Scientist: This site on a Pseudomonas response regulator mixes greasy side chains with acidic and basic ones. How does a nanobody cover the first kind while satisfying the second?

The target is: MIHKSSRILIADEQHFFRLRIERVLNQLGYHRIAPVQSITELRRLVDYAYAPFDILILNEKFSNQNSFAPLAFCLDSPQILSALIYGSEKLVAGSVIRCGKVSICDATFVDRAELQWIISSTDNSIPVQDTVRYPY

The starting nanobody is: QVQLQESGGGLVQPGGSLRLSCAASGSISGINAMGWYRQTPGNQRELVATITSVGLTYYADSLKGRFTISRENAENTVYLQMNSLKPEDTAIYYCKYWGVRNRYNSLQYWGQGTQVTVSS

Here is the predicted structure of the unmutated complex.
Amino acid sequence: MIHKSSRILIADEQHFFRLRIERVLNQLGYHRIAPVQSITELRRLVDYAYAPFDILILNEKFSNQNSFAPLAFCLDSPQILSALIYGSEKLVAGSVIRCGKVSICDATFVDRAELQWIISSTDNSIPVQDTVRYPY
Amino acid sequence: QVQLQESGGGLVQPGGSLRLSCAASGSISGINAMGWYRQTPGNQRELVATITSVGLTYYADSLKGRFTISRENAENTVYLQMNSLKPEDTAIYYCKYWGVRNRYNSLQYWGQGTQVTVSS
């Protein structure tokens, strides 16, 4: 169940994208947000968290300078309850796929629609579906 | 339950090639991911590669393009093509499956492992 006290990580090396995502989340009523700019910082926050993060929003190209497998990181971490990986160039345009607790989309720019979708997808009141991203 | 069966391991000379396969059976979700980890004695399992049911691939950077993951969805089988093998690639290679249990939980299953030995 996702509620307004949910703890959200935003991992993107570019400040502009972190700020934009945080602003949209604030407008949606979510204020427990930790923006992250490096893989070192991300791993430290996740490894030493006293409680799980409800959502990680992660640019697929995060940490191009360090070895990093975004999907495996998200799937293997018990401290991450759900994740959205955006900016995947291998997907058909406008599509979203779900891989366990991880959603992957081609959007290079995460806006309100993507954020509302991931939040709705982690809500217990909405059925789990293995589907391409379309209006539900 | 999902069951994983690895095969294709064995002894190979440095510079050689092997192809590992992992067949998944049981309650397979339509959207899933599968991948390979490897483990040497005294160390934690380390990621080698992952692939989703729609073909998105991710590799550990240390592989430097020597390994290729692929999958056959009709048979829920993933393959790891390992080329230019080196003695440091000697390990037990484990298949891993990630599926969906519910909105908040993924299901994770491990194979039994297959030994790869690159001997000089």
């Amino acid at each position: 169940m996702i509620h307004k006290s949910s703890r959200i990580l935003i991992a993107d090396e570019q400040h502009f994208f972190r700020l934009r995502i945080e602003r949209v989340l604030n407008q949606l009523g979510y204020h427990r947000i930790a923006p992250v700019q490096s893989i070192t910082e991300l791993r430290r926050l996740v490894d030493y968290a006293y409680a799980p993060f409800d959502i990680l929003i992660l640019n697929e190209k995060f940490s191009n300078q360090n070895s990093f497998a975004p999907l495996a990181f998200c799937l293997d971490s018990p401290q991450i309850l759900s994740a959205l990986i955006y900016g995947s160039e291998k997907l058909v345009a406008g599509s979203v796929i779900r891989c366990g607790k991880v959603s992957i989309c081609d959007a290079t720019f995460v806006d309100r629609a993507e954020l509302q979708w991931i939040i709705s997808s982690t809500d217990n009141s909405i059925p789990v579906q293995d589907t391409v991203r379309y209006p539900y | 339950q999902v069951q994983l069966q690895e095969s294709g391991g064995g002894l190979v000379q440095p510079g050689g090639s092997l192809r590992l396969s992992c067949a998944a059976s049981g309650s397979i979700s339509g959207i899933n991911a599968m991948g390979w980890y490897r483990q040497t004695p005294g160390n934690q399992r380390e990621l080698v590669a992952t692939i989703t049911s729609v073909g998105l691939t991710y590799y550990a950077d240390s592989l430097k393009g020597r390994f290729t993951i692929s999958r056959e969805n009709a048979e829920n089988t993933v393959y790891l093509q390992m080329n230019s093998l080196k003695p440091e690639d000697t390990a037990i290679y484990y298949c891993k499956y990630w599926g969906v249990r519910n909105r908040y939980n993924s299901l994770q299953y491990w194979g039994q492992g297959t030994q790869v030995t690159v001997s000089s």

Colleague: Every structure and outcome here is computed by a predictive model, not measured. Numbering runs sequentially along each chain, without an antibody scheme. Mutated residues belong to the binder, and the residues they touch to the target. The reference is the best design so far.

Scientist: In CDR3, Gly99 has no steady contact, while Arg103 rests on the target's Ser121 and Asp123, near the like-charged Arg98. Does Gly99 to Thr with Arg103 to Pro loosen the predicted hold?

Colleague: Yes, and no reliable pose emerges. Both mutations restrict the backbone, which may hinder the loop.

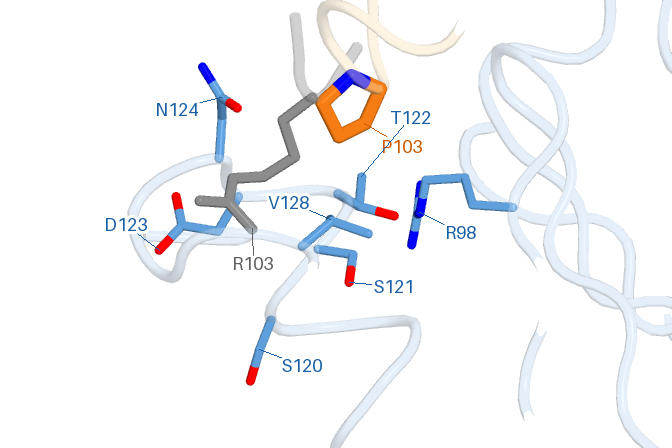
Arg103 to Pro near the target's Arg98 and Asp123, with the old side chain gray, the new one orange and target residues blue. These views use one predicted model apiece and draw its polar contacts as dashes; the text follows the consensus of the predictions, so the two can differ.

Scientist: Binder Tyr104 only grazes Leu81 and Asn124. Does Arg103 to Val with Tyr104 to Thr make a stronger or weaker binder?

Colleague: A weaker one, by prediction. Its placement is uncertain, so contacts can't say why.

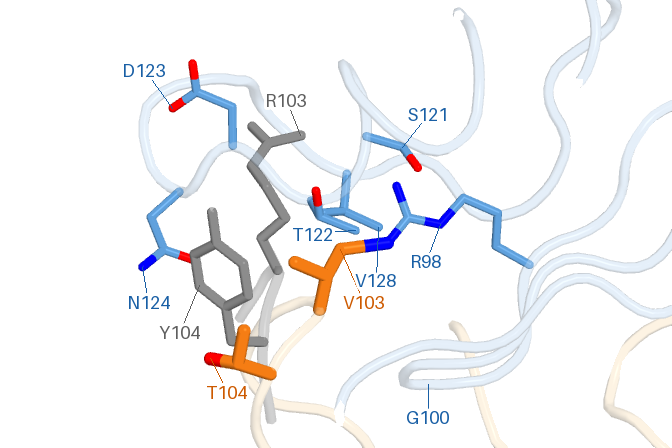
Arg103 to Val and Tyr104 to Thr near the target's Arg98 and Asn124.

Scientist: CDR3's Val100 lies against the target's Gly100. Is binding worse or better with Val100 to Ile and Arg103 to Leu?

Colleague: Most likely worse, with no dependable pose. Removing the like charge is apparently not enough.

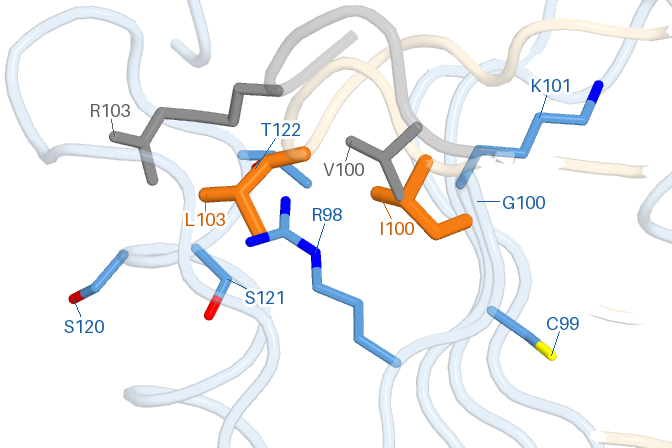
Val100 to Ile and Arg103 to Leu, overlaid on the earlier pose, near the target's Arg98 and Gly100.

Scientist: CDR2's Val54 packs against Ile97. Would Val54 to Leu with Tyr104 to Thr strengthen binding?

Colleague: No, it is predicted to weaken, and the pose is unsettled. Thr104 now appears in two losing candidates, though never alone.

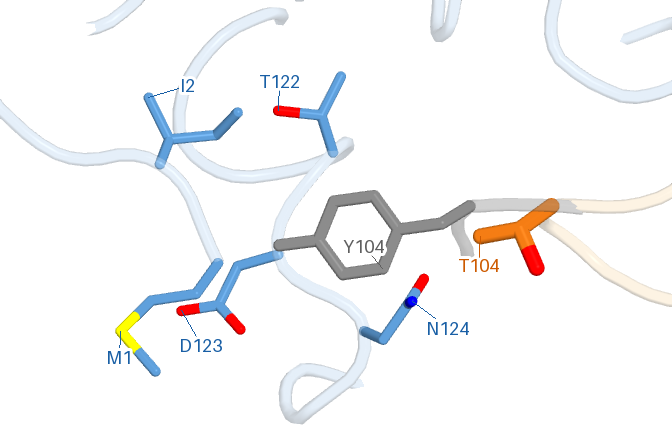
Tyr104 to Thr near the target's Asp123 and Asn124.

Scientist: CDR3's Ser106 brushes the target's Gly100. Is binding gained or reduced with Arg103 to Gln, Tyr104 to Trp and Ser106 to Val?

Colleague: Reduced, in the model. Without a trustworthy pose, the cause stays open.

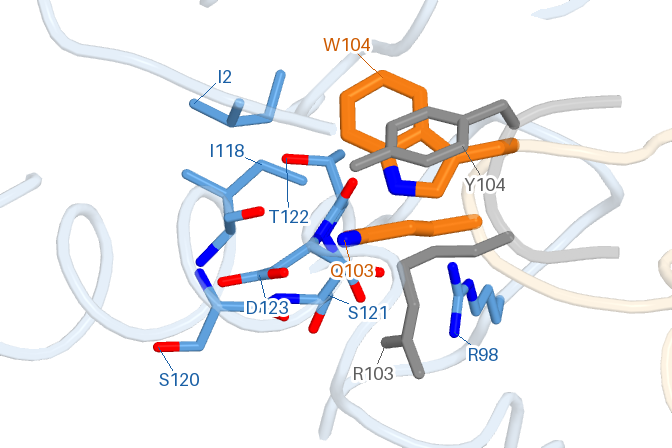
Arg103 to Gln and Tyr104 to Trp, overlaid on the earlier pose, near the target's Arg98 and Asp123.

Scientist: In CDR3, Lys96 forms a salt bridge with Asp76, and Gln108 hydrogen-bonds to Leu75's backbone. Does Lys96 to His with Gln108 to Ala loosen the hold?

Colleague: Yes, the predicted hold is reduced and the pose uncertain. Histidine is shorter and mostly neutral, so it probably cannot replace that salt bridge.

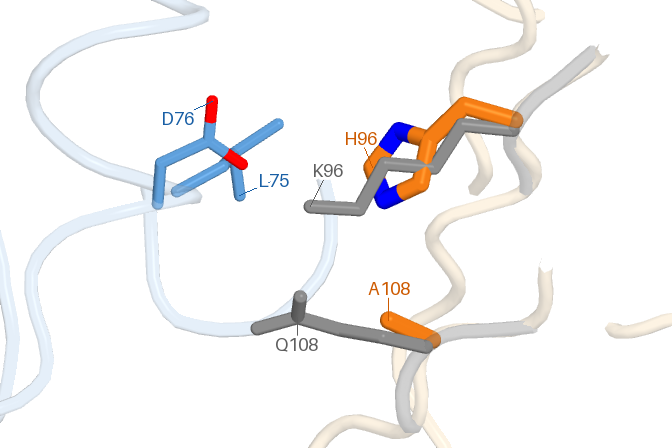
Lys96 to His and Gln108 to Ala, overlaid on the earlier pose, near the target's Leu75 and Asp76.

Scientist: CDR1's Ile31 contacts Arg98 and Cys99. Is a candidate with Ile31 to Thr and Gln108 to Ile stronger or weaker?

Colleague: Far stronger, by prediction, and it becomes the reference. Thr31 keeps Cys99, while Ile108 just grazes Asp76. Binder Ser106 takes over the bond to Leu75's backbone, but Tyr37 and Thr57 of the binder each lose a hydrogen bond. A small polar residue may suit position 31's partly charged surroundings, though the contacts hardly explain so large a gain.

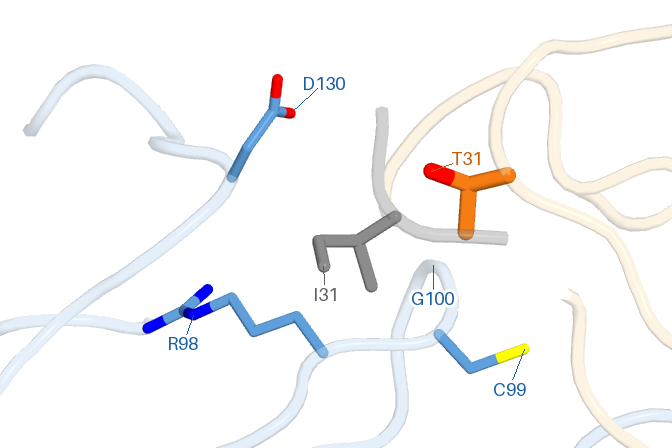
Ile31 to Thr near the target's Arg98, Cys99 and Asp130.

Scientist: CDR2's Tyr58 touches Glu60, Pro70 and Leu71, Val100 still meets the target's Gly100, and Tyr104 skims Leu81. Is binding worse or better with Tyr58 to Trp, Val100 to Ile and Tyr104 to Arg?

Colleague: Most likely better, and all three carry forward. Trp58 lies across Ser67, Phe68 and Ala69, Ile100 adds Cys99, and Arg104 meets Asn124. Binder Ile108 settles against Asp76, while Ser106 loses its hydrogen bond. The broader ring may cover that target loop better, but the credit is shared.

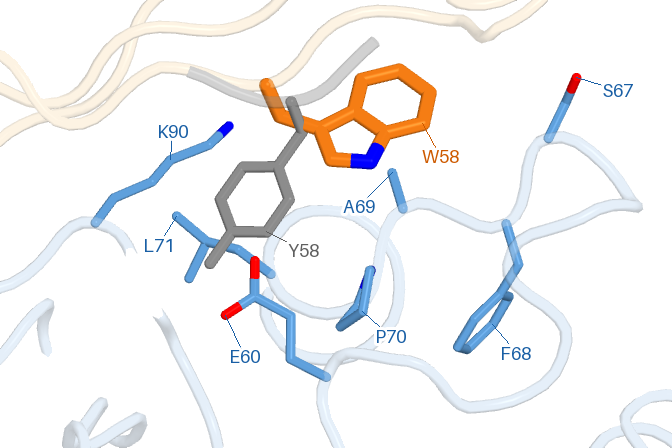
Tyr58 to Trp near the target's Ser67, Phe68 and Ala69.

Scientist: CDR1's Gly30 grazes Asp130, and Ile108 rests on Asp76. CDR3's Trp98 covers Ala72 and Leu75 and hydrogen-bonds to Asp76. Would Gly30 to Ala, Trp98 to Phe and Ile108 to Trp strengthen binding?

Colleague: No, predicted binding falls sharply, with no credible pose. Phenylalanine lacks the ring NH that can bond to Asp76, and Trp108 may crowd the same spot.

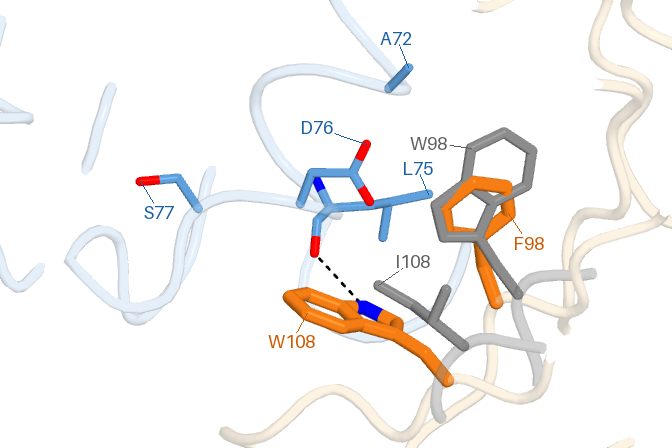
Trp98 to Phe and Ile108 to Trp near the target's Leu75 and Asp76.

Scientist: Arg103 now bonds to the backbones of Lys101 and Ser121 and touches Asn124 and Ile126, while Ser106 skims Leu75. Is binding gained or reduced with Arg103 to Lys and Ser106 to Gly?

Colleague: Neither; the prediction is about the same, so the reference stays. Lys103 only brushes Leu81, Gly106 has no steady partner, and binder Arg104 and Ile108 lose their packing. Those contacts may be dispensable.

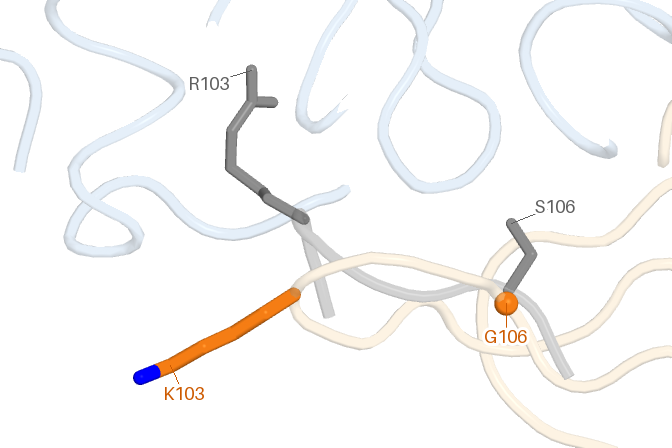
Arg103 to Lys and Ser106 to Gly, with the old binder overlaid on the new pose and no target residue near enough to draw.

Scientist: Thr31 now touches Val128 and hydrogen-bonds to Asp130, and Trp58 covers Ser67 through Ala69. Does Thr31 to Ile with Trp58 to Phe loosen the hold?

Colleague: Yes, in the model. Ile31 lies along Val128 through Asp130 without the hydrogen bond, and Phe58 moves to Glu60, Leu71 and Ile104. Losing the hydroxyl or the broad ring could explain it, despite some new packing elsewhere.

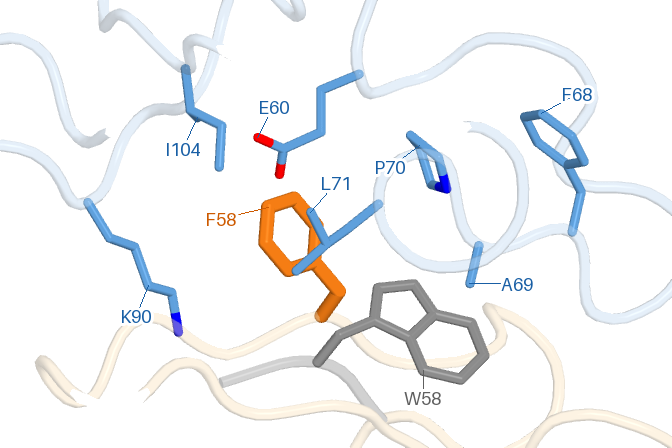
Trp58 to Phe near the target's Glu60, Phe68 and Leu71.

Scientist: CDR1's Ala33 scarcely reaches Leu75 and Cys99, and Ser106 only skims Leu75. Does Ala33 to Val with Ser106 to Ile make a stronger or weaker binder?

Colleague: A stronger one, by prediction, and it is the new reference. Both side chains pack against Leu75, probably burying more of its greasy surface. Binder Thr52 also gains Cys99, while Arg103 leaves Asn124.

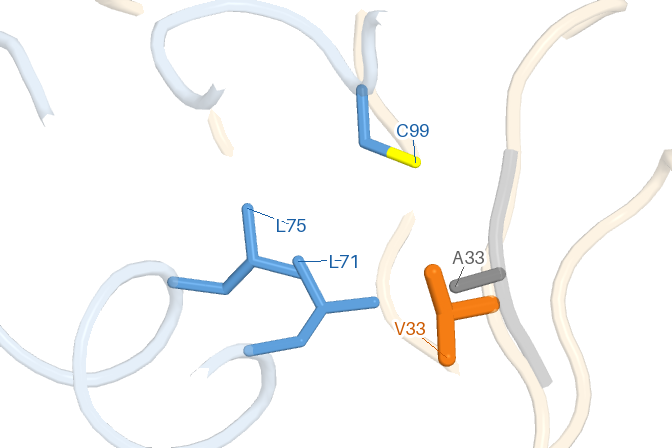
Ala33 to Val near the target's Leu71, Leu75 and Cys99.

Scientist: Gly30 still grazes Asp130, and Arg103 keeps its backbone bonds while touching Thr122 and Val128. Is binding worse or better with Gly30 to Leu and Arg103 to Gln?

Colleague: Most likely neither, so the reference stands. Leu30 just brushes Gln129. Gln103 retains the bonds to Lys101 and Ser121 and adds one to Asn124's backbone, suggesting that positive charge is optional here.

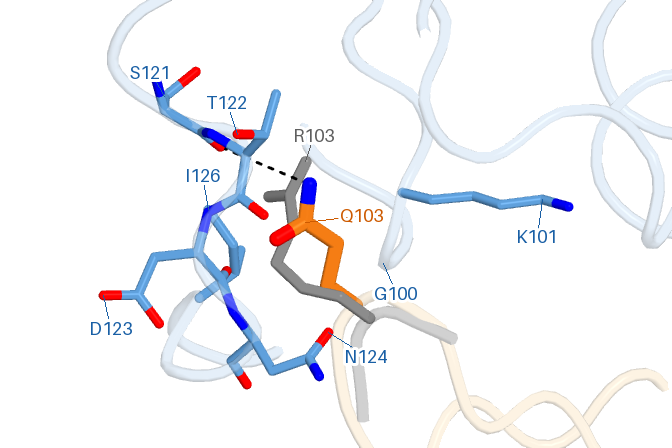
Arg103 to Gln near the target's Lys101, Ser121 and Asn124.

Scientist: CDR2's Leu56 nestles among Lys90, Leu91, Ile97 and Ile104. Would Leu56 to Arg with Arg103 to Pro strengthen binding?

Colleague: No, it is predicted to weaken greatly. The pose shifts, and Arg56 pairs with Glu60 and Ser88 but gives up Lys90 and Leu91. Binder Thr57 loses its backbone bond to Lys90, and Pro103 merely leans on Lys101. The new salt bridge probably cannot repay putting charge in a greasy patch and losing those hydrogen bonds.

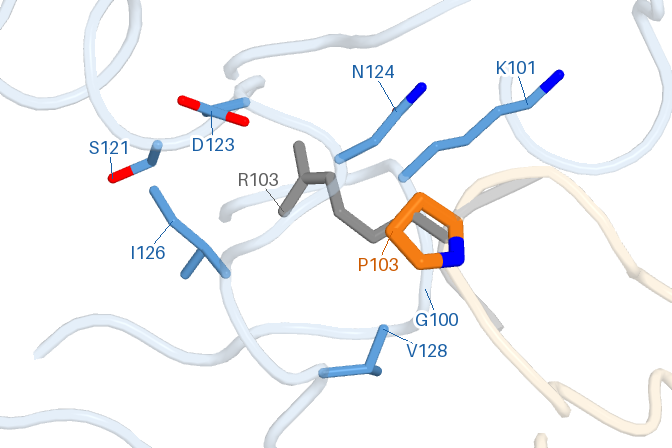
Arg103 to Pro near the target's Lys101 and Ser121.

Scientist: Ile106 rests on Leu75, and Arg103 bonds to Lys101 and Ser121. Is binding gained or reduced with Arg103 to Asn and Ile106 to Lys?

Colleague: Reduced, by prediction. Asn103 makes only glancing contacts, and Lys106 touches Leu75 and Asp76 without a salt bridge. Since a candidate with equally detached Lys103 holds level, charge beside Leu75 may be the larger cost.

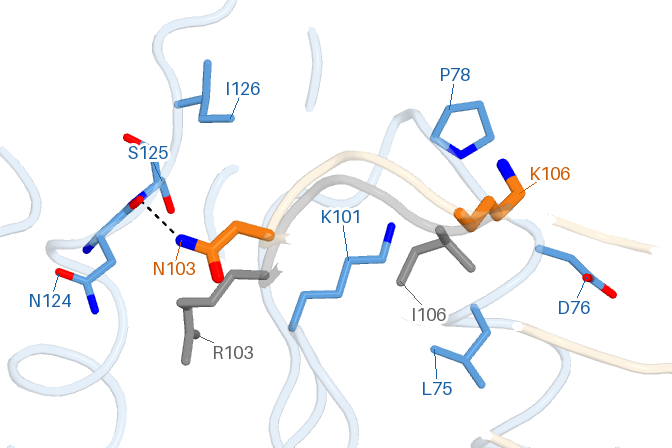
Arg103 to Asn and Ile106 to Lys near the target's Leu75, Asp76 and Lys101.

Scientist: Which design is best overall?

Colleague: The one carrying Thr31, Val33, Trp58, Ile100, Arg104, Ile106 and Ile108. It is predicted to bind far better than the start, with a confidently modelled interface.

Its sequence is: QVQLQESGGGLVQPGGSLRLSCAASGSISGTNVMGWYRQTPGNQRELVATITSVGLTWYADSLKGRFTISRENAENTVYLQMNSLKPEDTAIYYCKYWGIRNRRNILIYWGQGTQVTVSS

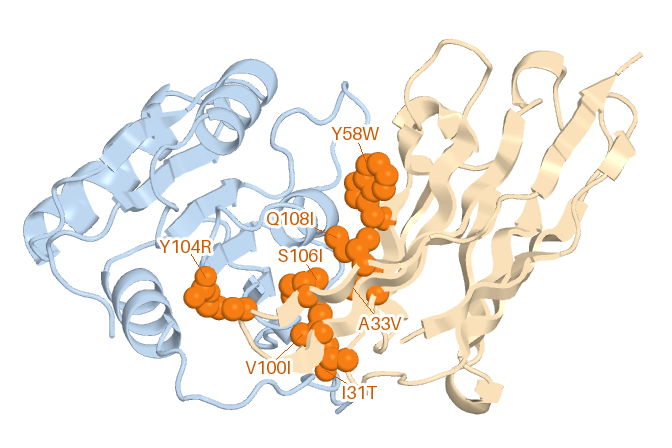
The whole final complex, with the target pale blue, the binder pale orange and side chains that differ from the start as orange spheres.

Scientist: So what does this target want?

Colleague: With the caution that no mutation is tested alone, the predictions favor a lysine at binder position 96 and a tryptophan at 98 to satisfy the target's Asp76. They favor branched hydrophobic side chains at 33 and 106 against Leu75, at 100 against Cys99, and at 54 and 56 against the patch around Ile97. A broad ring at 58 suits the loop around Phe68, and a small polar residue at 31 suits Asp130. Position 103 can accommodate long polar side chains. The predictions disfavor charge at 56 or 106, proline or hydrophobic replacements at 103, threonine at 104, and removing either partner of Asp76 at 96 or 98.